# Side-chain substitutions in a minibinder against a bacterial universal stress protein

## The starting design

The starting design was a 74-residue minibinder directed at a bacterial universal stress protein. All structures and binding changes described here are a computational model's predictions, not experimental observations.

Target sequence: MFHPQNILVPTDFSADSDQAFRTAQSIASRYHARIFLLHVINSVVQQCVADYSINKSIADRLLSESIVFSNEKLQETIDKNQGIGNIKVIYNVRRGKPYEEILEEAVQRDVDLIIIASHGKTGLRKYFIGSVAEKVIKEAKCPVLLLRSRGEEEVLLCIL

Starting binder sequence: MSEEEIEEALEEFLEIFEDLREVLEEEDGDVEADPQPSRTDDGDDIIFEDRLEIGDDFTVILYMNAGKYRLRRQ

Predicted structure:
């Protein structure tokens, strides 16, 4: 019997990831689950900045401010997507390759369900899954719900 | 995975799919579950996929890697 207790929601602070968080709240309410809201700072980009920066102290400050900003955005995401009821949300910031850190968080938190947004290609006929979501789907040890914002294009596909 | 293990994983996938559909949809779905298996690029794993309809605003797709899911449950 499927009864998730630990739901992982990665976020890049986009509208699509906010919708994934709201969907997670609906599921968490039904099962009395808690939500882990995770943002990953892509360390490959941060390492490149540090390697080529003439001013290392500036690069270190930018990283520190990125961490502070990420935590502030996580709190804002929770505040603006107020759920009904007493859903427990725990947020975290990790550094690394996004899909690797998502999978590691899933292991550490004994995650039963991952709910992840992917960007759709506006104006295209085809459904597109982002590379982070694709890698998570291939490697996750729990079910993955991929959320896409529909466009009027999906409505047109249903009519055709 | 053996044929029996694949069928057990498929049954679990369908159960999860129906449970989530009831949570996320208020009305009966008109379309029966139609899981679509695929293999990973390395060919070792089977991934089940099926679509949930949620209102007019977004599409949700359930995925499950059968091999990884069964390893966790052991």
């Amino acid at each position: 019997m499927f009864h998730p207790q630990n739901i992982l929601v990665p976020t890049d602070f986009s509208a699509d990831s906010d919708q994934a968080f709201r969907t997670a709240q609906s599921i968490a309410s039904r099962y009395h689950a808690r939500i882990f809201l995770l943002h990953v700072i892509n360390s490959v980009v941060q390492q490149c900045v540090a390697d080529y920066s003439i001013n290392k102290s500036i690069a270190d400050r930018l990283l520190s401010e990125s961490i502070v900003f990420s935590n502030e955005k996580l709190q804002e995401t929770i505040d603006k997507n107020q759920g009904i009821g007493n859903i427990k949300v725990i947020y975290n910031v990790r550094r690394g390759k996004p899909y690797e850190e998502i999978l590691e968080e899933a292991v550490q938190r004994d995650v039963d369900l991952i709910i992840i947004a992917s960007h759709g290609k506006t104006g295209l006929r085809k459904y597109f899954i982002g590379s982070v979501a694709e890698k998570v789907i291939k490697e996750a040890k729990c079910p993955v719900l991929l959320l896409r914002s529909r466009g009027e294009e999906e409505v047109l596909l249903c009519i055709l | 995975m053996s044929e029996e293990e694949i069928e057990e994983a498929l049954e679990e996938f369908l159960e999860i799919f129906e449970d989530l559909r009831e949570v996320l949809e208020e009305e009966d779905g008109d379309v029966e579950a139609d899981p679509q298996p695929s293999r990973t690029d390395d060919g070792d794993d089977i991934i089940f996929e099926d679509r949930l309809e949620i209102g007019d605003d977004f599409t949700v797709i359930l995925y499950m890697n059968a091999g990884k899911y069964r390893l966790r449950r052991q």

The binder's fourth strand lay alongside the target's V144–S149 strand, with binder residues D57, T59, I61 and Y63 forming backbone hydrogen bonds to target residues R150, R148, L146 and V144, respectively. The binder's first helix rested against target F2 and the helix bearing T23, I27, R30 and Y31. Its second helix met the target's loops around D110–D112 and K141–P143.

Each candidate carried one substitution and was compared with the incumbent, the best design up to that point.

## T59→S

Binder T59, in the fourth strand, made backbone hydrogen bonds with target R148. Replacing it with serine was predicted to be neutral. S59 kept the pairing, which depends on main-chain atoms, so threonine's methyl group probably contributed little.

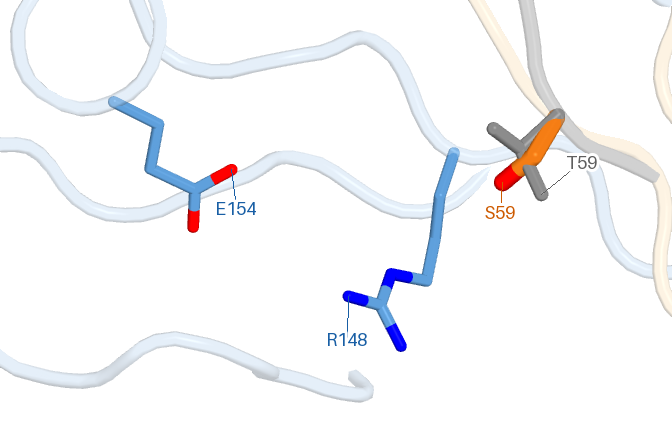
T59→S near target R148 and E154, with the old side chain in gray, the new one in orange and target residues in blue. Throughout, dashed lines are the polar contacts of just the one model drawn; the text counts only contacts that most of the models share.

## L20→W

Binder L20, in the first helix, nestled against target F2, I27 and L145. With tryptophan there, predicted affinity fell. W20 retained F2 and L145 but exchanged I27 for L113. Binder I16 lost target P143, and binder L24 lost T23 and I27, although binder E53 gained a contact with R150. The bulky indole probably disturbed the seating of the helix.

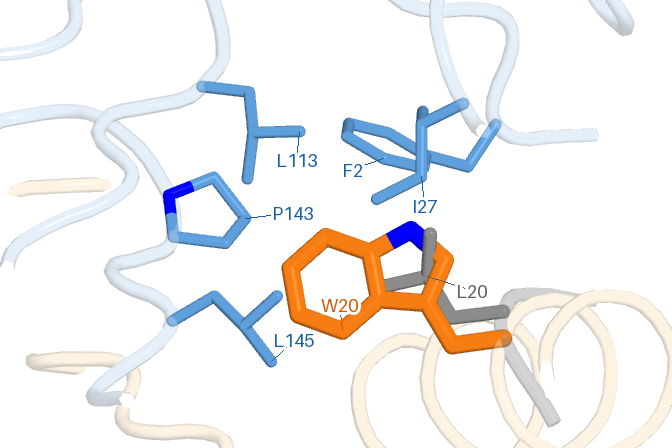
L20→W among target F2, I27, L113, P143 and L145.

## T59→E

The next candidate put glutamate in place of binder T59, the backbone partner of target R148. Predicted binding was essentially unchanged. E59 preserved the pairing, touched R148 and R150, and formed a salt bridge with R148. The cost of desolvating the charges may have offset their attraction.

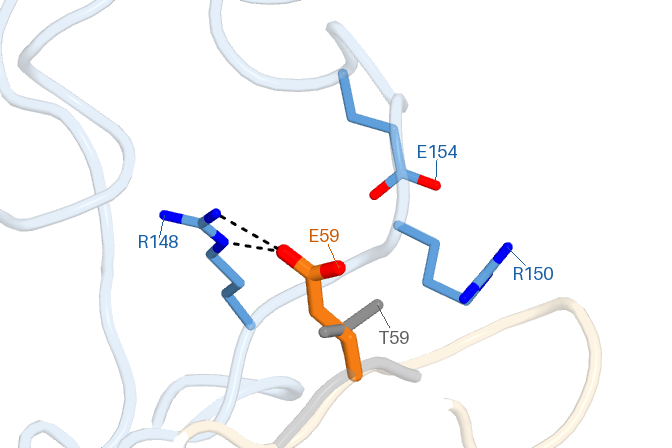
T59→E beside target R148, R150 and E154.

## Y63→I

Binder Y63, in the fourth strand, lay against target I137 and L146 and paired with the backbone of V144. Isoleucine was predicted to be tolerated. It kept all these interactions, while binder I61 gained target R148 and binder I47 lost I137. An aliphatic side chain apparently covered this nonpolar patch adequately.

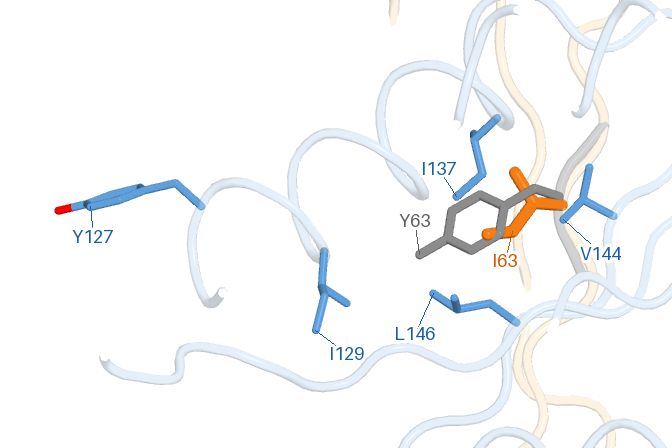
Y63→I with target Y127, I129, I137, V144 and L146.

## V60→F

Binder V60, midway along the fourth strand, contacted target L145 and L147. Phenylalanine was predicted to be severely damaging, and the model could no longer place the binder reliably. The ring was probably too large for the space beside the paired strands.

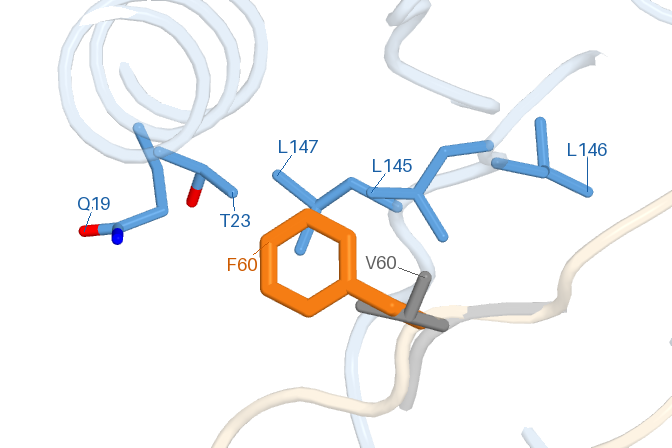
V60→F near target Q19, T23, L145, L146 and L147.

## R73→L

Binder R73, in the second helix, had no persistent contact with the target. Its replacement by leucine was predicted to impair binding greatly, leaving no dependable bound arrangement. The interface contacts did not explain this result, though an effect on the binder's own fold was possible.

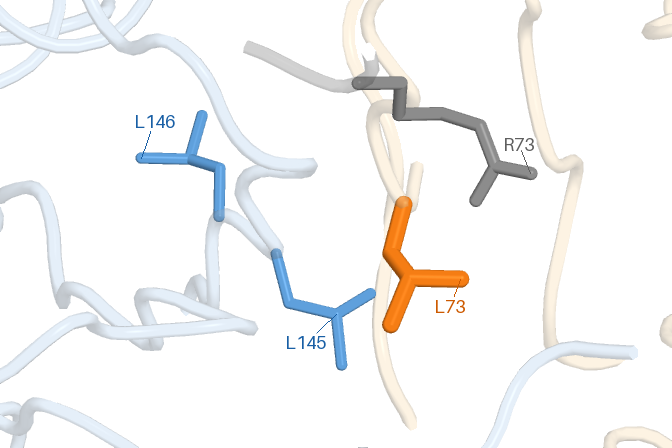
R73→L near target L145 and L146, with the variant superimposed on the earlier design's pose.

## V60→T

Threonine, similar to valine in shape but bearing a hydroxyl, replaced binder V60 against target L145 and L147. The substitution was predicted to be neutral. T60 touched only L145. Together with the phenylalanine result, this suggested that size mattered more here than modest polarity.

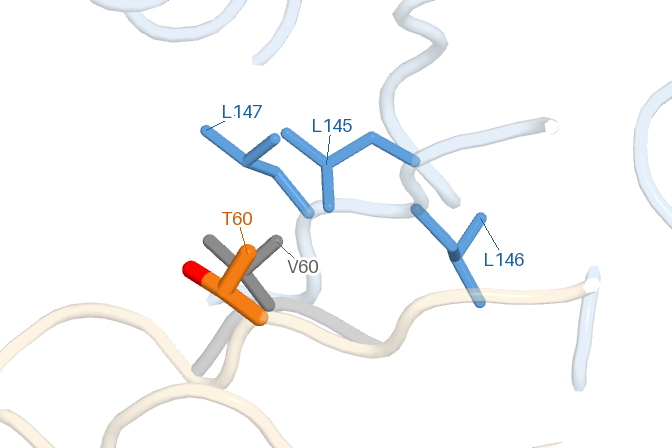
V60→T beside target L145, L146 and L147.

## Y63→L

Leucine was substituted for binder Y63, which covered target I137 and L146. Predicted affinity held steady. L63 retained both contacts and the backbone pairing with V144. Elsewhere, binder T59 gained a hydrogen bond to target R150, and binder D41 came near the like-charged target E134. As with isoleucine, neither the ring nor its hydroxyl seemed necessary.

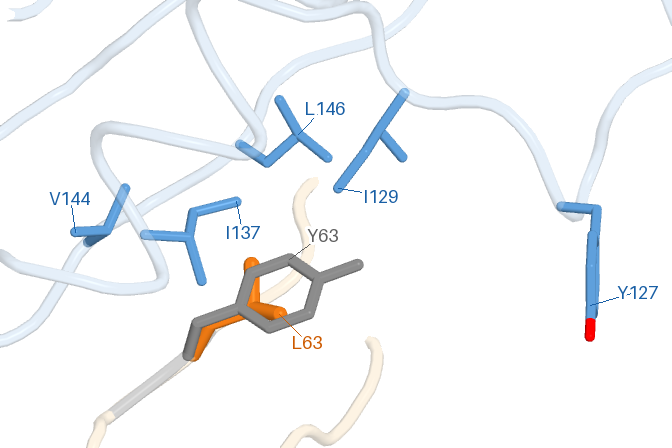
Y63→L with target Y127, I129, I137, V144 and L146.

## I61→L

Binder I61, in the fourth strand, met target L146 through both side chain and backbone. The change to leucine was predicted to be tolerated. L61 kept those interactions and also reached R148, while binder L24 lost target T23. Either isomer appeared to supply enough nonpolar surface.

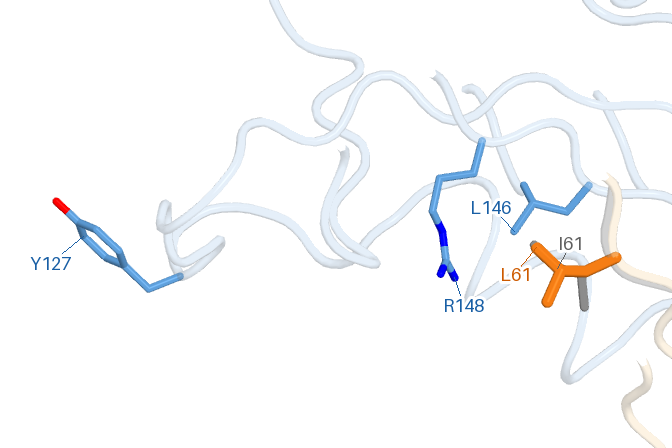
I61→L near target Y127, L146 and R148.

## L62→S

Binder L62, also in the fourth strand, leaned on target L145. The serine candidate was predicted to bind far more weakly, and its position on the target became uncertain. A small polar side chain probably left L145 poorly covered, and may also have weakened the binder's own hydrophobic packing.

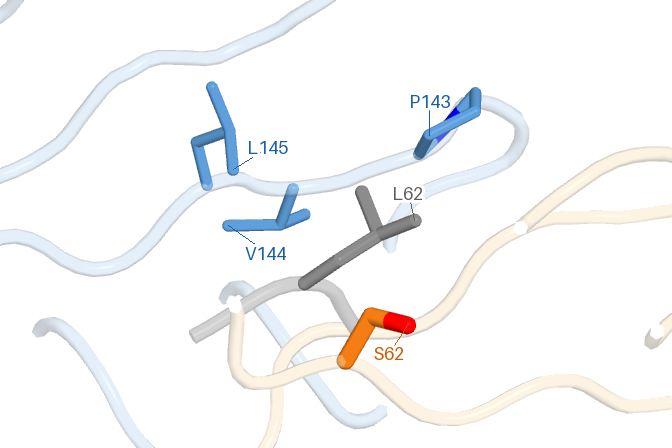
L62→S near target P143, V144 and L145, with the variant superimposed on the earlier design's pose.

## Y69→F

Binder Y69, in the second helix, rested on target P143. Removing its hydroxyl to give phenylalanine made no appreciable difference to predicted affinity. F69 still met P143, suggesting that the ring provided the contact, as is common between aromatic residues and proline.

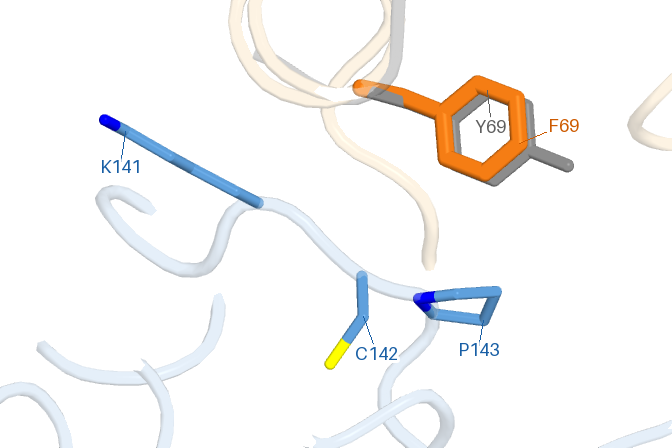
Y69→F beside target K141, C142 and P143.

## V23→Q

Binder V23, in the first helix, touched target I27, R30 and Y31. Glutamine was predicted to be neutral. Q23 kept R30 and Y31 but gave up I27. Binder L24 lost target T23 and binder I47 lost I137, whereas binder D45 gained K138 and binder R72 added a hydrogen bond to the D110 backbone. The partly polar surroundings probably accommodated an amide.

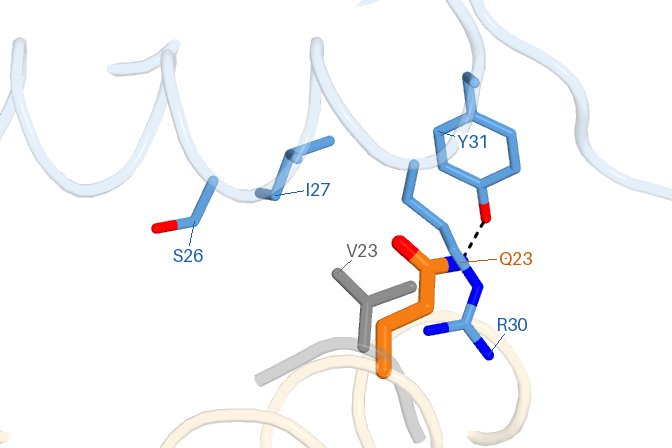
V23→Q facing target S26, I27, R30 and Y31.

## R72→Q

Binder R72, in the second helix, formed salt bridges with target D110 and D112, hydrogen-bonded to the V111 backbone and lay against K141. Glutamine was predicted to be tolerated. Q72 retained only the K141 contact, and binder L24 lost target T23. The polar network apparently offered little net benefit, perhaps because water could satisfy the same groups.

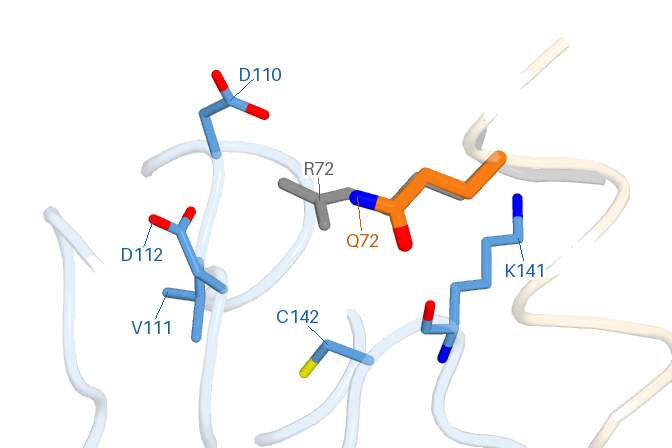
R72→Q near target D110, V111, D112, K141 and C142.

## P37→V

Binder P37 lay in a loop and made no sustained contact with the target. Valine was predicted to be advantageous, and this candidate became the incumbent. V37 did not engage the target either, so contacts could not account for the gain. Releasing proline's backbone constraint may have let the binder adopt a more suitable conformation.

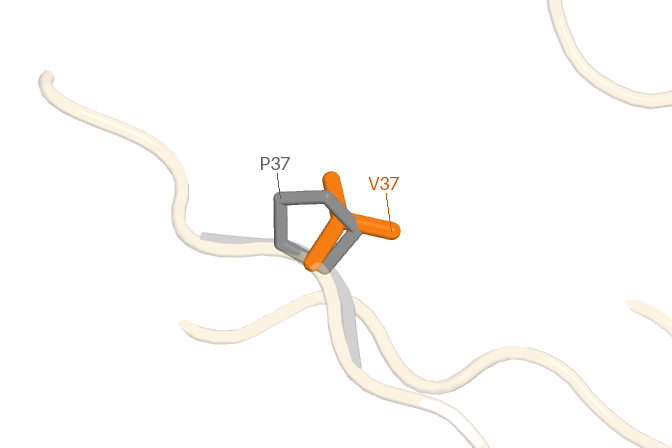
P37→V, with no target residue close enough to be drawn.

## D28→F

In the incumbent, which now carried V37, binder D28 in the first helix had no regular partner on the target. With phenylalanine there, predicted affinity rose, and the candidate became the new incumbent.

F28 only grazed target Q19 and T23. Binder E27 gained side-chain contact and a hydrogen bond with target S26, and binder D45 reached K138, while binder I16 lost P143 and binder L24 lost I27. The benefit may therefore have come from a small shift of the helix or from removing a charge, more than from burial of the ring.

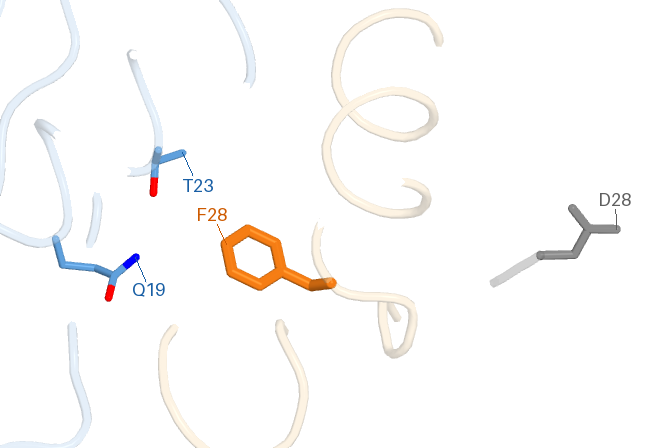
D28→F near target Q19 and T23, with the old binder superimposed on the new pose.

## V60→A

In the incumbent bearing V37 and F28, binder V60 touched only target L145. Shortening it to alanine was predicted to be neutral, and the incumbent stood. A60 still reached L145. With alanine and threonine accommodated but phenylalanine not, the position seemed to impose an upper limit on size.

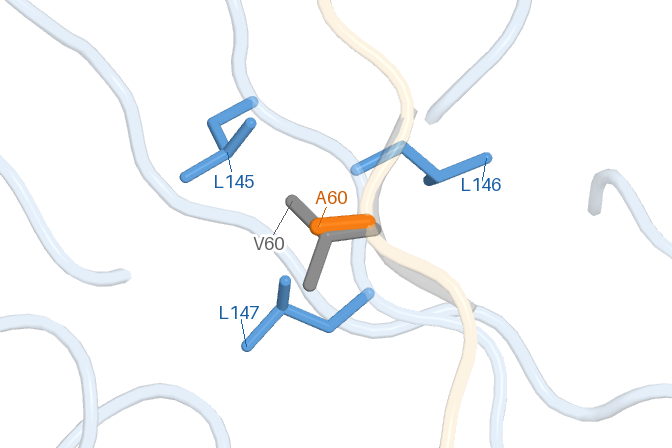
V60→A beside target L145, L146 and L147.

## The final design

The best design combined P37→V and D28→F. It was predicted to bind far more tightly than the starting design, and its interface was modelled with confidence.

Final binder sequence: MSEEEIEEALEEFLEIFEDLREVLEEEFGDVEADPQVSRTDDGDDIIFEDRLEIGDDFTVILYMNAGKYRLRRQ

The original strand pairing persisted. Interactions absent at the start included salt bridges from binder E26 to target R30 and binder D42 to target K138, and a hydrogen bond from binder R51 to target Y127. Their individual contributions were not tested.

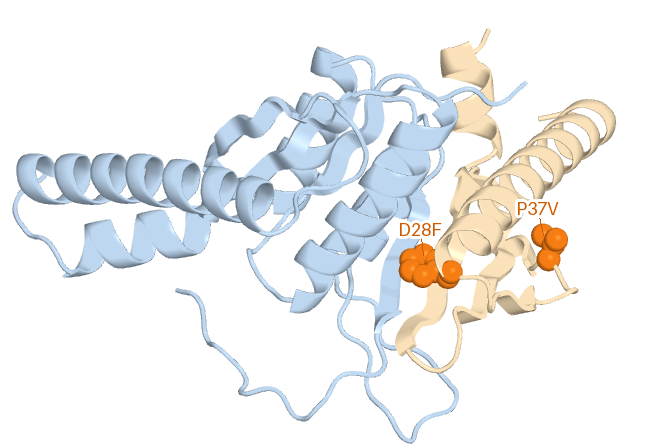
The final complex, with the target in pale blue, the binder in pale orange and the side chains that differ from the start as orange spheres.

## What the predictions favored for this target

The predictions favored a binder strand paired with the target from V144 to R150, with hydrophobic side chains covering I137, L145 and L146. Binder position 62 preferred leucine to serine, and position 60 needed a small side chain such as valine, threonine or alanine. Position 61 accepted isoleucine or leucine, position 63 either of those or tyrosine, and position 59 threonine, serine or glutamate.

In the binder's helices, leucine suited position 20 against target F2 and I27, and either tyrosine or phenylalanine served at 69 against P143. Positions 23 and 72 tolerated glutamine, and neither adding a salt bridge at 59 nor removing those at 72 shifted predicted binding appreciably.

The changes to avoid were large aromatics at binder positions 20 and 60, serine at 62 and leucine in place of R73. The predicted gains came from valine at 37 and phenylalanine at 28, so residues that scarcely touched the target also deserved attention.